# Fitting a nanobody to a halobacterial NTF2 family protein

An isoleucine stands out at this site, a greasy side chain among loops rich in aspartate and glutamate. It belongs to the target, a nuclear transport factor 2 (NTF2) family protein from Halobacteria.

Target sequence: MATLQAATTSNGVTVIDVQAVRELCESYCFGTLDWEVDDNDRLSIWGYDAFEVYGRRENGLPDYEAGQRTHEFLRALATYVEEDDELDIQTAGFTKCRFPVLASRYVVRHGDVLRADLRTLEPIED

Starting nanobody: QVQLVESGGGLVQAGGSLRLSCAASGFTVSTGLMRWYRQAPGKEREWVAAISSGRGTPYYADSVKGRFTISRDNAKNTVYLQMNSLKPEDTAVYYCNVNRKLSDYYAALYWGQGTQVTVSA

In silico complex, binder last:
């Protein structure tokens, strides 16, 4: 199987408790993705990787054997997102063999997490 | 010309109460995330409470839950922090701030000047 290449980006989202969000993000491993809470207290996530989040062992290393913790992280994050804002995380990917592009999207609202991917079909609009 | 002006600080004995006010001008308080922070001498600024834009849902740091109440009066364009059962460790300069969403991608953070709260043993 050809190697998947991907990129992930998000907007910035206003967070309620900045310190709690920093601690939450620091307790997980994001592969090669970066995250930042900027000087206006907005969280963003980006990088050249799929959006896959892992637990962190007590020694600080990723816990790959326990598998992804992506949905766990997002549900925890949702409690800190400002009610009139949302974090929109989009991932696009492809293979070296020109096969279909993988795309997925998470939207994190206060208390809620939504997901979409390319396997959803909708009629085109007139 | 966004301004936030805190008031209501003072000296109070442990177990006492104070109500802080954060009067806003240049914007409508219900359109931003309003927060209270505090900073004790030699310590980092810490978050205390927030009230969401729109609906006005209150949020609290664990250290103040059950003792402090944040509220908003839209008619007076003011946010309050009711502090009950005060402890000496609540001694700090209290700041309000607002995070105003200007667009889907831009926000601005504005701070007040602070008001001193001193809780004597």
């Amino acid at each position: 199987m050809a190697t998947l290449q991907a990129a992930t980006t998000s907007n910035g989202v206003t967070v309620i408790d900045v310190q709690a969000v920093r601690e939450l993000c620091e307790s997980y491993c994001f592969g090669t993705l970066d995250w930042e809470v900027d000087d206006n207290d907005r969280l963003s996530i980006w990088g050249y990787d799929a959006f896959e989040v892992y637990g962190r062992r007590e020694n600080g290393l990723p816990d790959y054997e326990a598998g992804q913790r992506t949905h766990e992280f997002l549900r925890a994050l949702a409690t800190y997102v400002e009610e009139d804002d949302e974090l929109d995380i989009q991932t696009a990917g492809f293979t070296k063999c020109r096969f279909p592009v993988l795309a997925s999207r998470y939207v994190v609202r206060h208390g809620d997490v939504l997901r979409a991917d390319l396997r959803t079909l909708e009629p085109i609009e007139d | 010309q966004v301004q936030l002006v805190e008031s209501g600080g003072g000296l109070v004995q442990a177990g006492g109460s104070l109500r802080l006010s954060c009067a806003a001008s240049g914007f409508t308080v219900s359109t931003g995330l309003m927060r209270w922070y505090r900073q004790a001498p030699g310590k980092e600024r810490e978050w205390v409470a927030a009230i969401s834009s729109g609906r006005g849902t209150p949020y609290y740091a664990d250290s103040v839950k059950g003792r402090f109440t944040i509220s908003r009066d839209n008619a007076k364009n003011t946010v309050y922090l009711q502090m009950n059962s005060l402890k000496p460790e609540d001694t700090a300069v209290y700041y309000c701030n607002v995070n105003r969403k200007l667009s889907d991608y831009y926000a601005a953070l504005y701070w007040g000047q602070g008001t001193q709260v001193t809780v004597s043993a």

All structures and binding effects here are inferred by computation, not observed. Numbering runs sequentially along each chain rather than following an antibody scheme.

Each candidate is built from the reference, the best design so far, initially the starting nanobody. Mutated residues always belong to the binder, and their contact partners to the target.

## CDR2 and its neighbouring loops

Problem: If serine 52 to arginine, tyrosine 106 to aspartate and alanine 107 to threonine were the only differences from the reference, would binding remain the same? Ser52 hydrogen-bonds to Glu83, Tyr106 has no steady partner, and Ala107 contacts Asn40 and Arg42.

Solution: No, predicted binding decreases. No reliable pose emerges, so contacts cannot explain why.

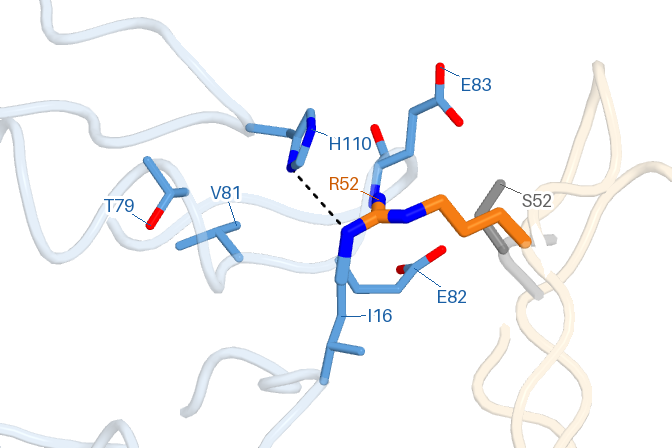
Serine 52 to arginine, old side chain gray and new orange, with target Ile16, Glu82 and Glu83 in blue. Only one of the repeated predictions is pictured each time, with dashes for its possible hydrogen bonds; the discussion ignores those that don't recur across predictions.

Problem: What do just serine 52 to arginine and alanine 107 to threonine, facing Glu83 and Asn40 respectively, do to affinity?

Solution: They lower predicted affinity, and the pose is again uncertain. The loss does not require Asp106.

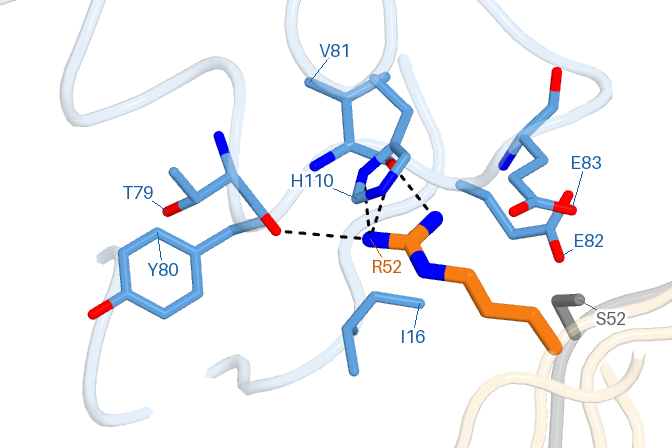
Serine 52 to arginine, with target Tyr80, Glu83 and His110.

Problem: How do serine 52 to aspartate and tyrosine 59 to tryptophan affect binding? Both original residues hydrogen-bond to Glu83, and Tyr59 also contacts Ile16 and His110.

Solution: They impair modelled binding. The geometry is unresolved, but aspartate may repel Glu83, and tryptophan may be too bulky.

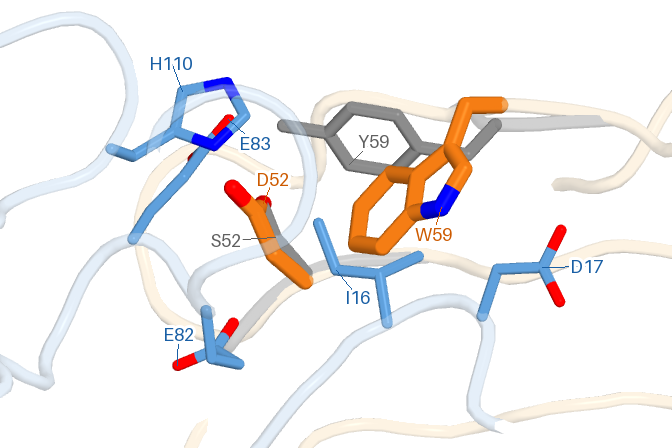
Serine 52 to aspartate and tyrosine 59 to tryptophan, overlaid on the reference pose beside target Glu83 and His110.

Problem: Would binding stay the same with serine 53 to glycine and tyrosine 59 to leucine? Ser53 hydrogen-bonds to Glu82 and Asp84, Tyr59 to Glu83 and His110.

Solution: No, it is predicted to decrease, with no dependable pose. Removing two hydroxyls that serve acidic partners is a plausible cause.

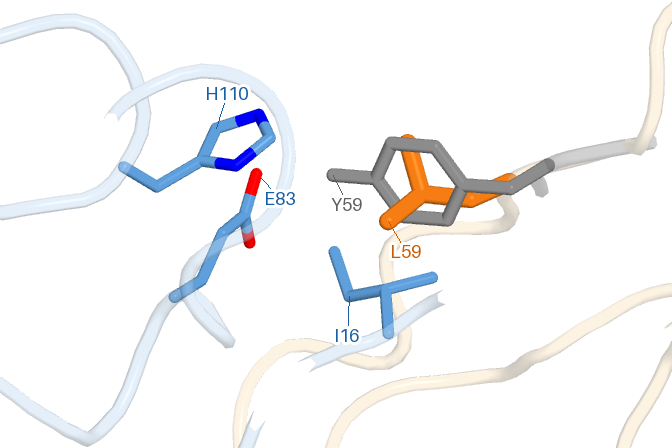
Tyrosine 59 to leucine, with target Ile16, Glu83 and His110.

Problem: What happens to affinity with leucine 33 to lysine and serine 53 to glycine? Leu33, in CDR1, rests against Glu82, which Ser53 also contacts.

Solution: Computed affinity falls. Lysine could complement glutamate, but no credible arrangement shows it doing so; lost packing or the missing hydroxyl may matter more.

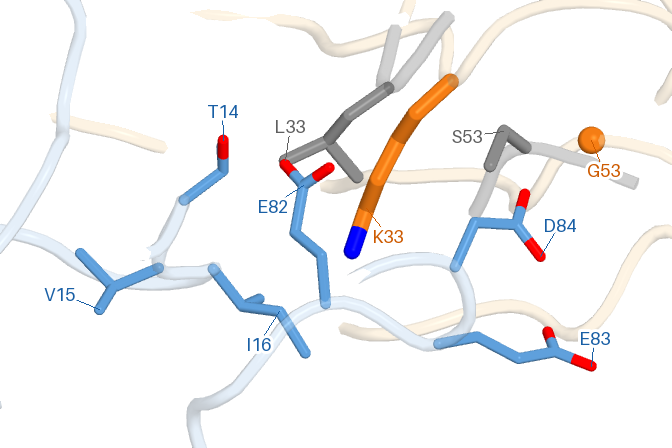
Leucine 33 to lysine and serine 53 to glycine, with target Ile16, Glu82 and Asp84.

Problem: How does binding respond when those same partners of Glu82 change, leucine 33 to valine and serine 53 to phenylalanine?

Solution: Predicted binding weakens, and placement is unclear. Valine has less reach and phenylalanine no hydroxyl, so either could contribute.

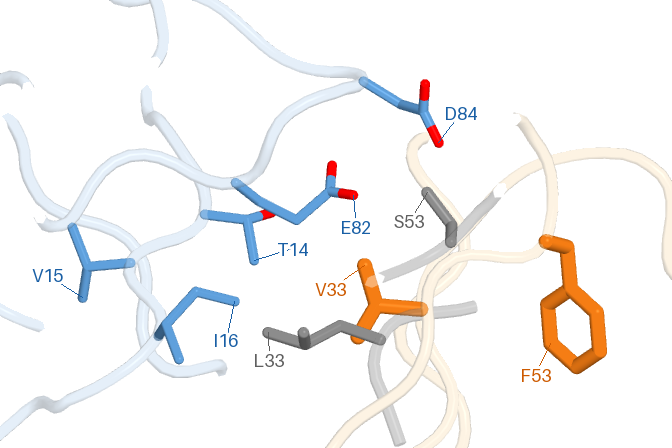
Leucine 33 to valine and serine 53 to phenylalanine, with target Glu82 and Asp84.

Problem: Would leucine 33 to lysine, serine 53 to proline and alanine 107 to isoleucine leave binding unchanged? The first two positions touch Glu82, the third Asn40 and Arg42.

Solution: No, modelled binding decreases. Without a trustworthy structure the cause stays open, though proline lacks both of serine's hydrogen-bond donors.

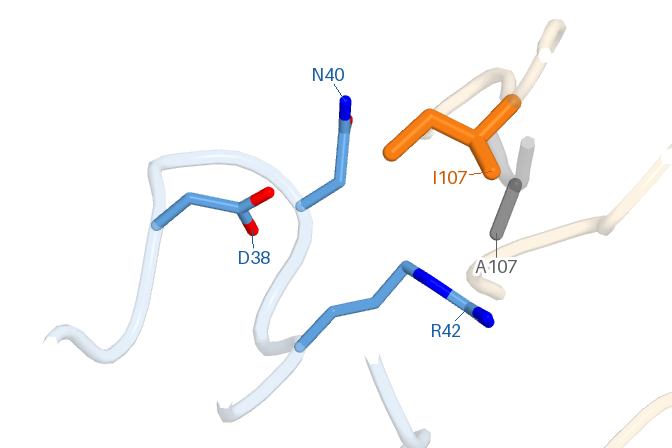
Alanine 107 to isoleucine, overlaid on the reference pose near target Asn40 and Arg42.

Problem: What do serine 52 to arginine, tyrosine 59 to leucine and leucine 109 to glutamine do to affinity? Ser52 and Tyr59 hydrogen-bond to Glu83, while Leu109 lies against Asn40.

Solution: They raise predicted affinity greatly, and this candidate becomes the reference. Arg52 lies along Ile16, Glu82, Glu83 and His110, hydrogen-bonding to His110 and the backbones of Thr79 and Val81. Leu59 nestles against Ile16 and Tyr80, and Gln109 hydrogen-bonds to Asp41 and the Asp39 backbone. Binder Leu33 gains contact with Ile16, while binder Ser53 and Thr57 lose their bonds to Asp84 and Glu83, respectively.

Better burial of target Ile16 and new backbone bonds probably outweigh the losses. No mutation earns sole credit, and the earlier candidates with Arg52 or Leu59 suggest that accompanying mutations matter.

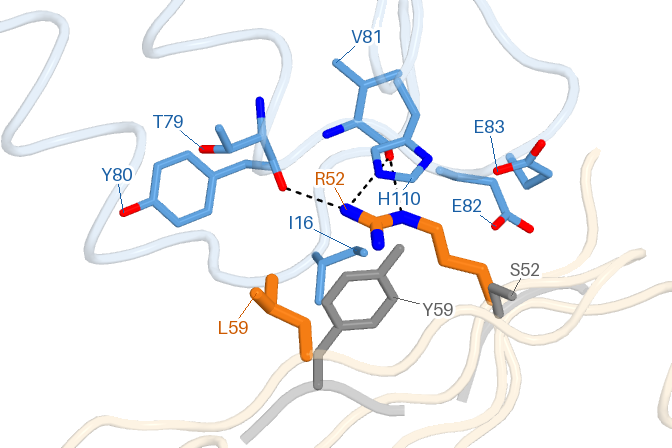
Serine 52 to arginine and tyrosine 59 to leucine, with target Ile16, Thr79, Tyr80, Val81 and His110.

## CDR3 and the rest of the binding face

Problem: How do tyrosine 105 to lysine and alanine 107 to serine affect binding? Tyr105 now grazes Arg42, and the Ala107 backbone hydrogen-bonds to Asn40.

Solution: They enhance predicted binding, and both join the reference. Ser107 keeps that bond and adds another to the Asn40 backbone, while Lys105 only brushes Arg42. The added bond may explain the gain, though lysine's charge could also suit this acidic target.

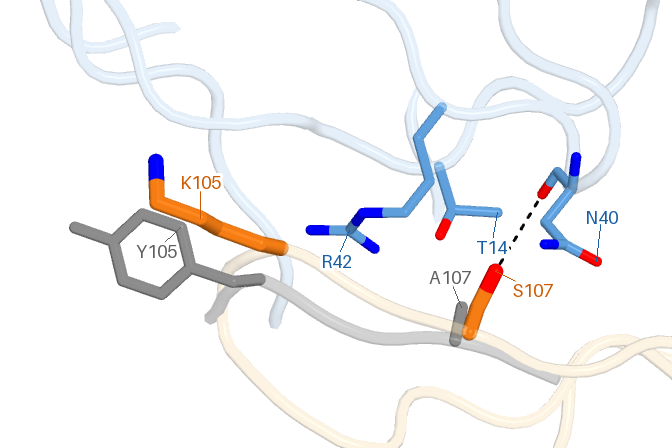
Tyrosine 105 to lysine and alanine 107 to serine, with target Asn40 and Arg42.

Problem: Would binding remain the same with glycine 32 to arginine, arginine 35 to alanine and alanine 108 to leucine? Gly32 skims Glu82 and Ala108 skims Asn40. Arg35 forms a salt bridge with Asp41 and hydrogen-bonds to the Val15 and Ile16 backbones.

Solution: No, computed binding drops sharply, leaving no convincing pose. Losing the Arg35 network is the likeliest cause, although it is not tested alone.

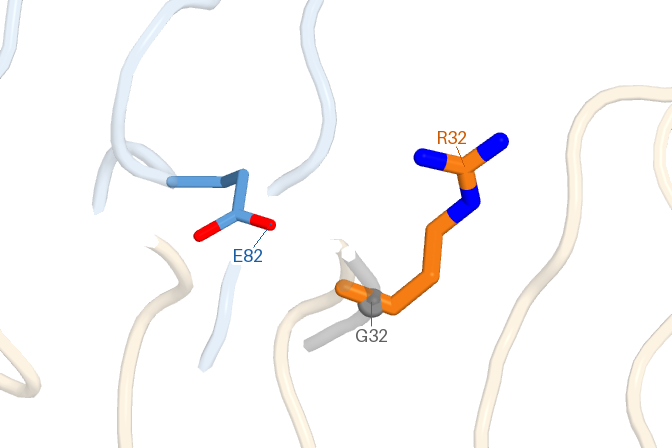
Glycine 32 to arginine, overlaid on the reference pose beside target Glu82.

Problem: What do arginine 52 to isoleucine, serine 103 to histidine and tyrosine 106 to leucine do to affinity? Arg52 bonds to Thr79, Val81 and His110; the others scarcely reach Arg42.

Solution: They lower predicted affinity greatly. New contacts are uncertain, but isoleucine cannot supply arginine's hydrogen bonds, which probably matters.

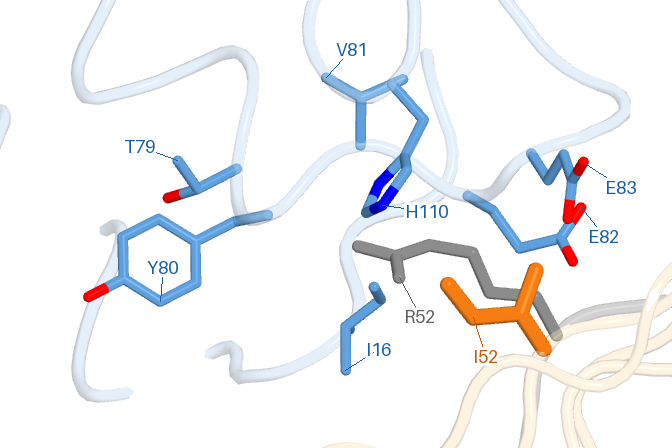
Arginine 52 to isoleucine, with target Thr79, Val81 and His110.

Problem: How do tyrosine 106 to histidine, alanine 108 to valine and glutamine 109 to threonine affect binding? Tyr106 and Ala108 lightly touch Arg42 and Asn40, respectively, while Gln109 bonds to Asp39 and Asp41.

Solution: They severely impair modelled binding. The pose is unreliable, but threonine may be too short to reach glutamine's partners.

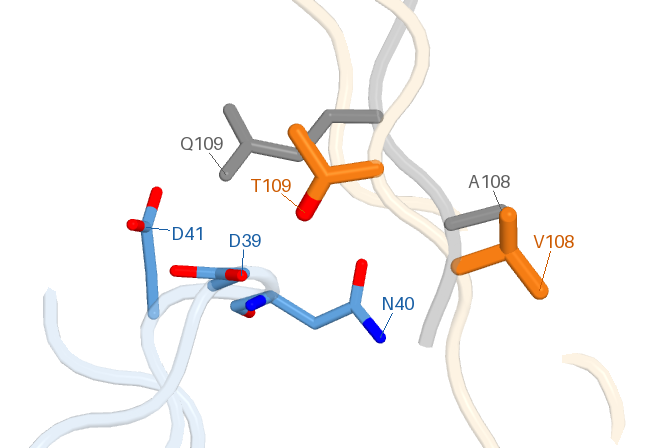
Alanine 108 to valine and glutamine 109 to threonine, with target Asp39, Asn40 and Asp41.

Problem: If tyrosine 106 to aspartate and serine 107 to threonine were the only changes, would binding stay the same? Tyr106 grazes Arg42, and Ser107 hydrogen-bonds to Asn40.

Solution: No, predicted binding falls steeply, without a settled pose. Threonine keeps a hydroxyl, so its extra methyl may crowd the approach to Asn40.

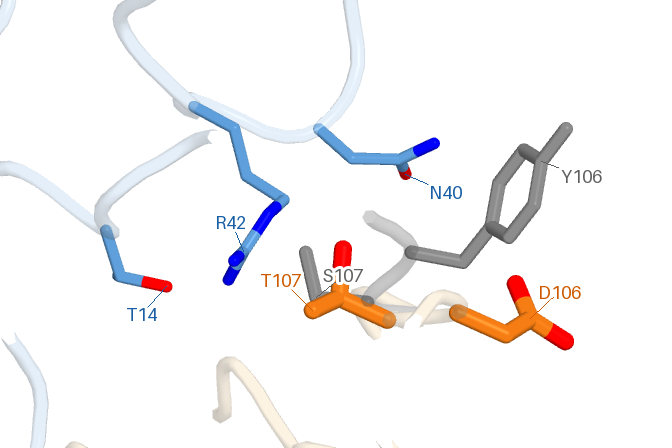
Tyrosine 106 to aspartate and serine 107 to threonine, overlaid on the reference pose near target Asn40 and Arg42.

Problem: What do tyrosine 106 to aspartate and alanine 108 to leucine do to affinity? The original residues brush Arg42 and Asn40, respectively.

Solution: They leave predicted affinity about unchanged, and the reference stays. The Asp106 backbone hydrogen-bonds to Arg42, while Leu108 finds no lasting partner. This tolerance points to Thr107 as the previous candidate's problem.

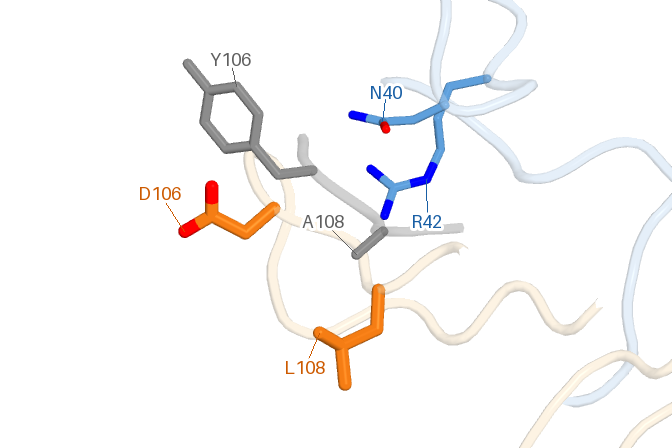
Tyrosine 106 to aspartate and alanine 108 to leucine, with target Asn40 and Arg42.

Problem: How do leucine 33 to lysine, aspartate 104 to proline and serine 107 to valine affect binding? Leu33 contacts Ile16 and Glu82, the Asp104 backbone bonds to Arg42, and Ser107 bonds to Asn40.

Solution: They strongly impair computed binding, and placement is doubtful. A charge beside Ile16, a constrained CDR3 or branching at position 107 could each be responsible.

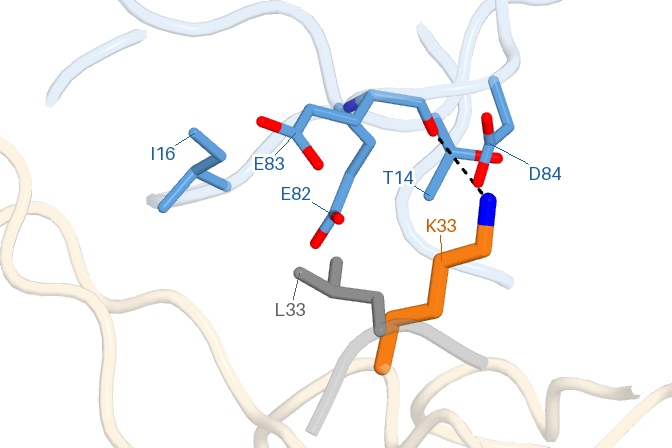
Leucine 33 to lysine, with target Ile16 and Glu82.

Problem: Would glycine 32 to leucine and arginine 52 to glycine leave binding the same? Gly32 skims Glu82, while Arg52 contacts Ile16, His110 and the segment around Val81.

Solution: No, predicted binding decreases greatly. No firm pose results, but removing arginine's packing and hydrogen bonds is a likely reason.

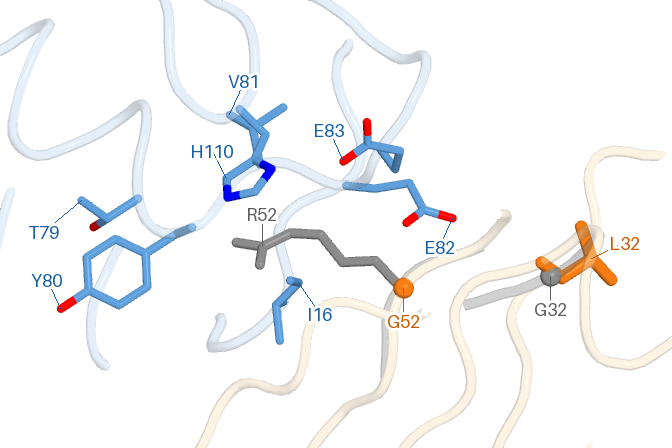
Glycine 32 to leucine and arginine 52 to glycine, overlaid on the reference pose with target Ile16, Glu82 and His110.

Problem: What do serine 107 to histidine and glutamine 109 to serine do to affinity? Ser107 bonds to Asn40, Gln109 to Asp39 and Asp41.

Solution: They lower expected affinity sharply, leaving the contacts unresolved. Histidine may be too large for its position, and serine too short for the other.

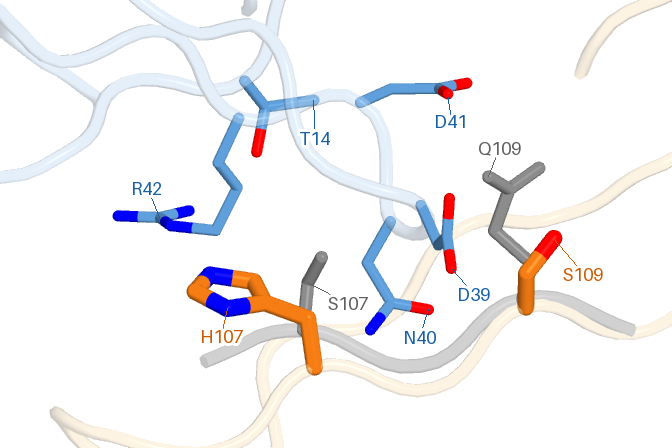
Serine 107 to histidine and glutamine 109 to serine, overlaid on the reference pose with target Asp39, Asn40 and Asp41.

## The whole interface

The best design carries serine 52 to arginine, tyrosine 59 to leucine, tyrosine 105 to lysine, alanine 107 to serine and leucine 109 to glutamine. It is predicted to bind far better than the start, with moderate confidence in its interface.

Final sequence: QVQLVESGGGLVQAGGSLRLSCAASGFTVSTGLMRWYRQAPGKEREWVAAIRSGRGTPLYADSVKGRFTISRDNAKNTVYLQMNSLKPEDTAVYYCNVNRKLSDKYSAQYWGQGTQVTVSA

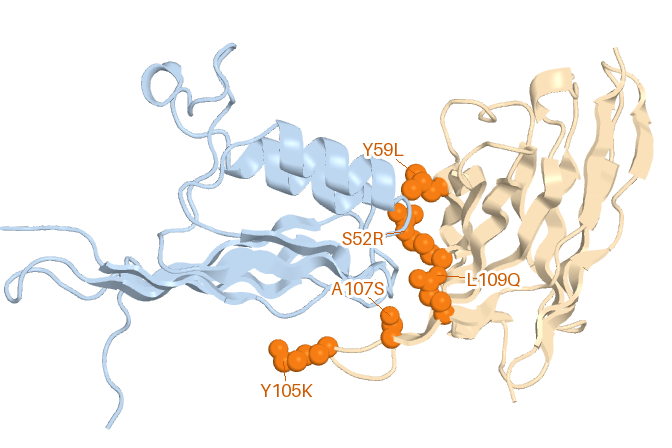
The final complex, target pale blue and binder pale orange, with mutated side chains as orange spheres.

The predictions favor a binder that surrounds target Ile16 with nonpolar side chains, here Leu33, Trp47 and Leu59, and offers long hydrogen-bond donors to the target's backbone, here Arg35, Arg52 and Gln109. Binder Arg35, Arg55 and Lys101 form salt bridges with target Asp41, Glu83 and Asp85, respectively. Small serines suit binder positions 53 and 107, facing target Glu82 and Asn40, while positions 106 and 108 appear more forgiving.

Because the mutations come in groups, the warnings are inferences. The predictions favor avoiding shorter side chains at binder positions 35, 52 and 109, lysine at 33, replacement of the serine at 53, and anything branched or bulky at 107.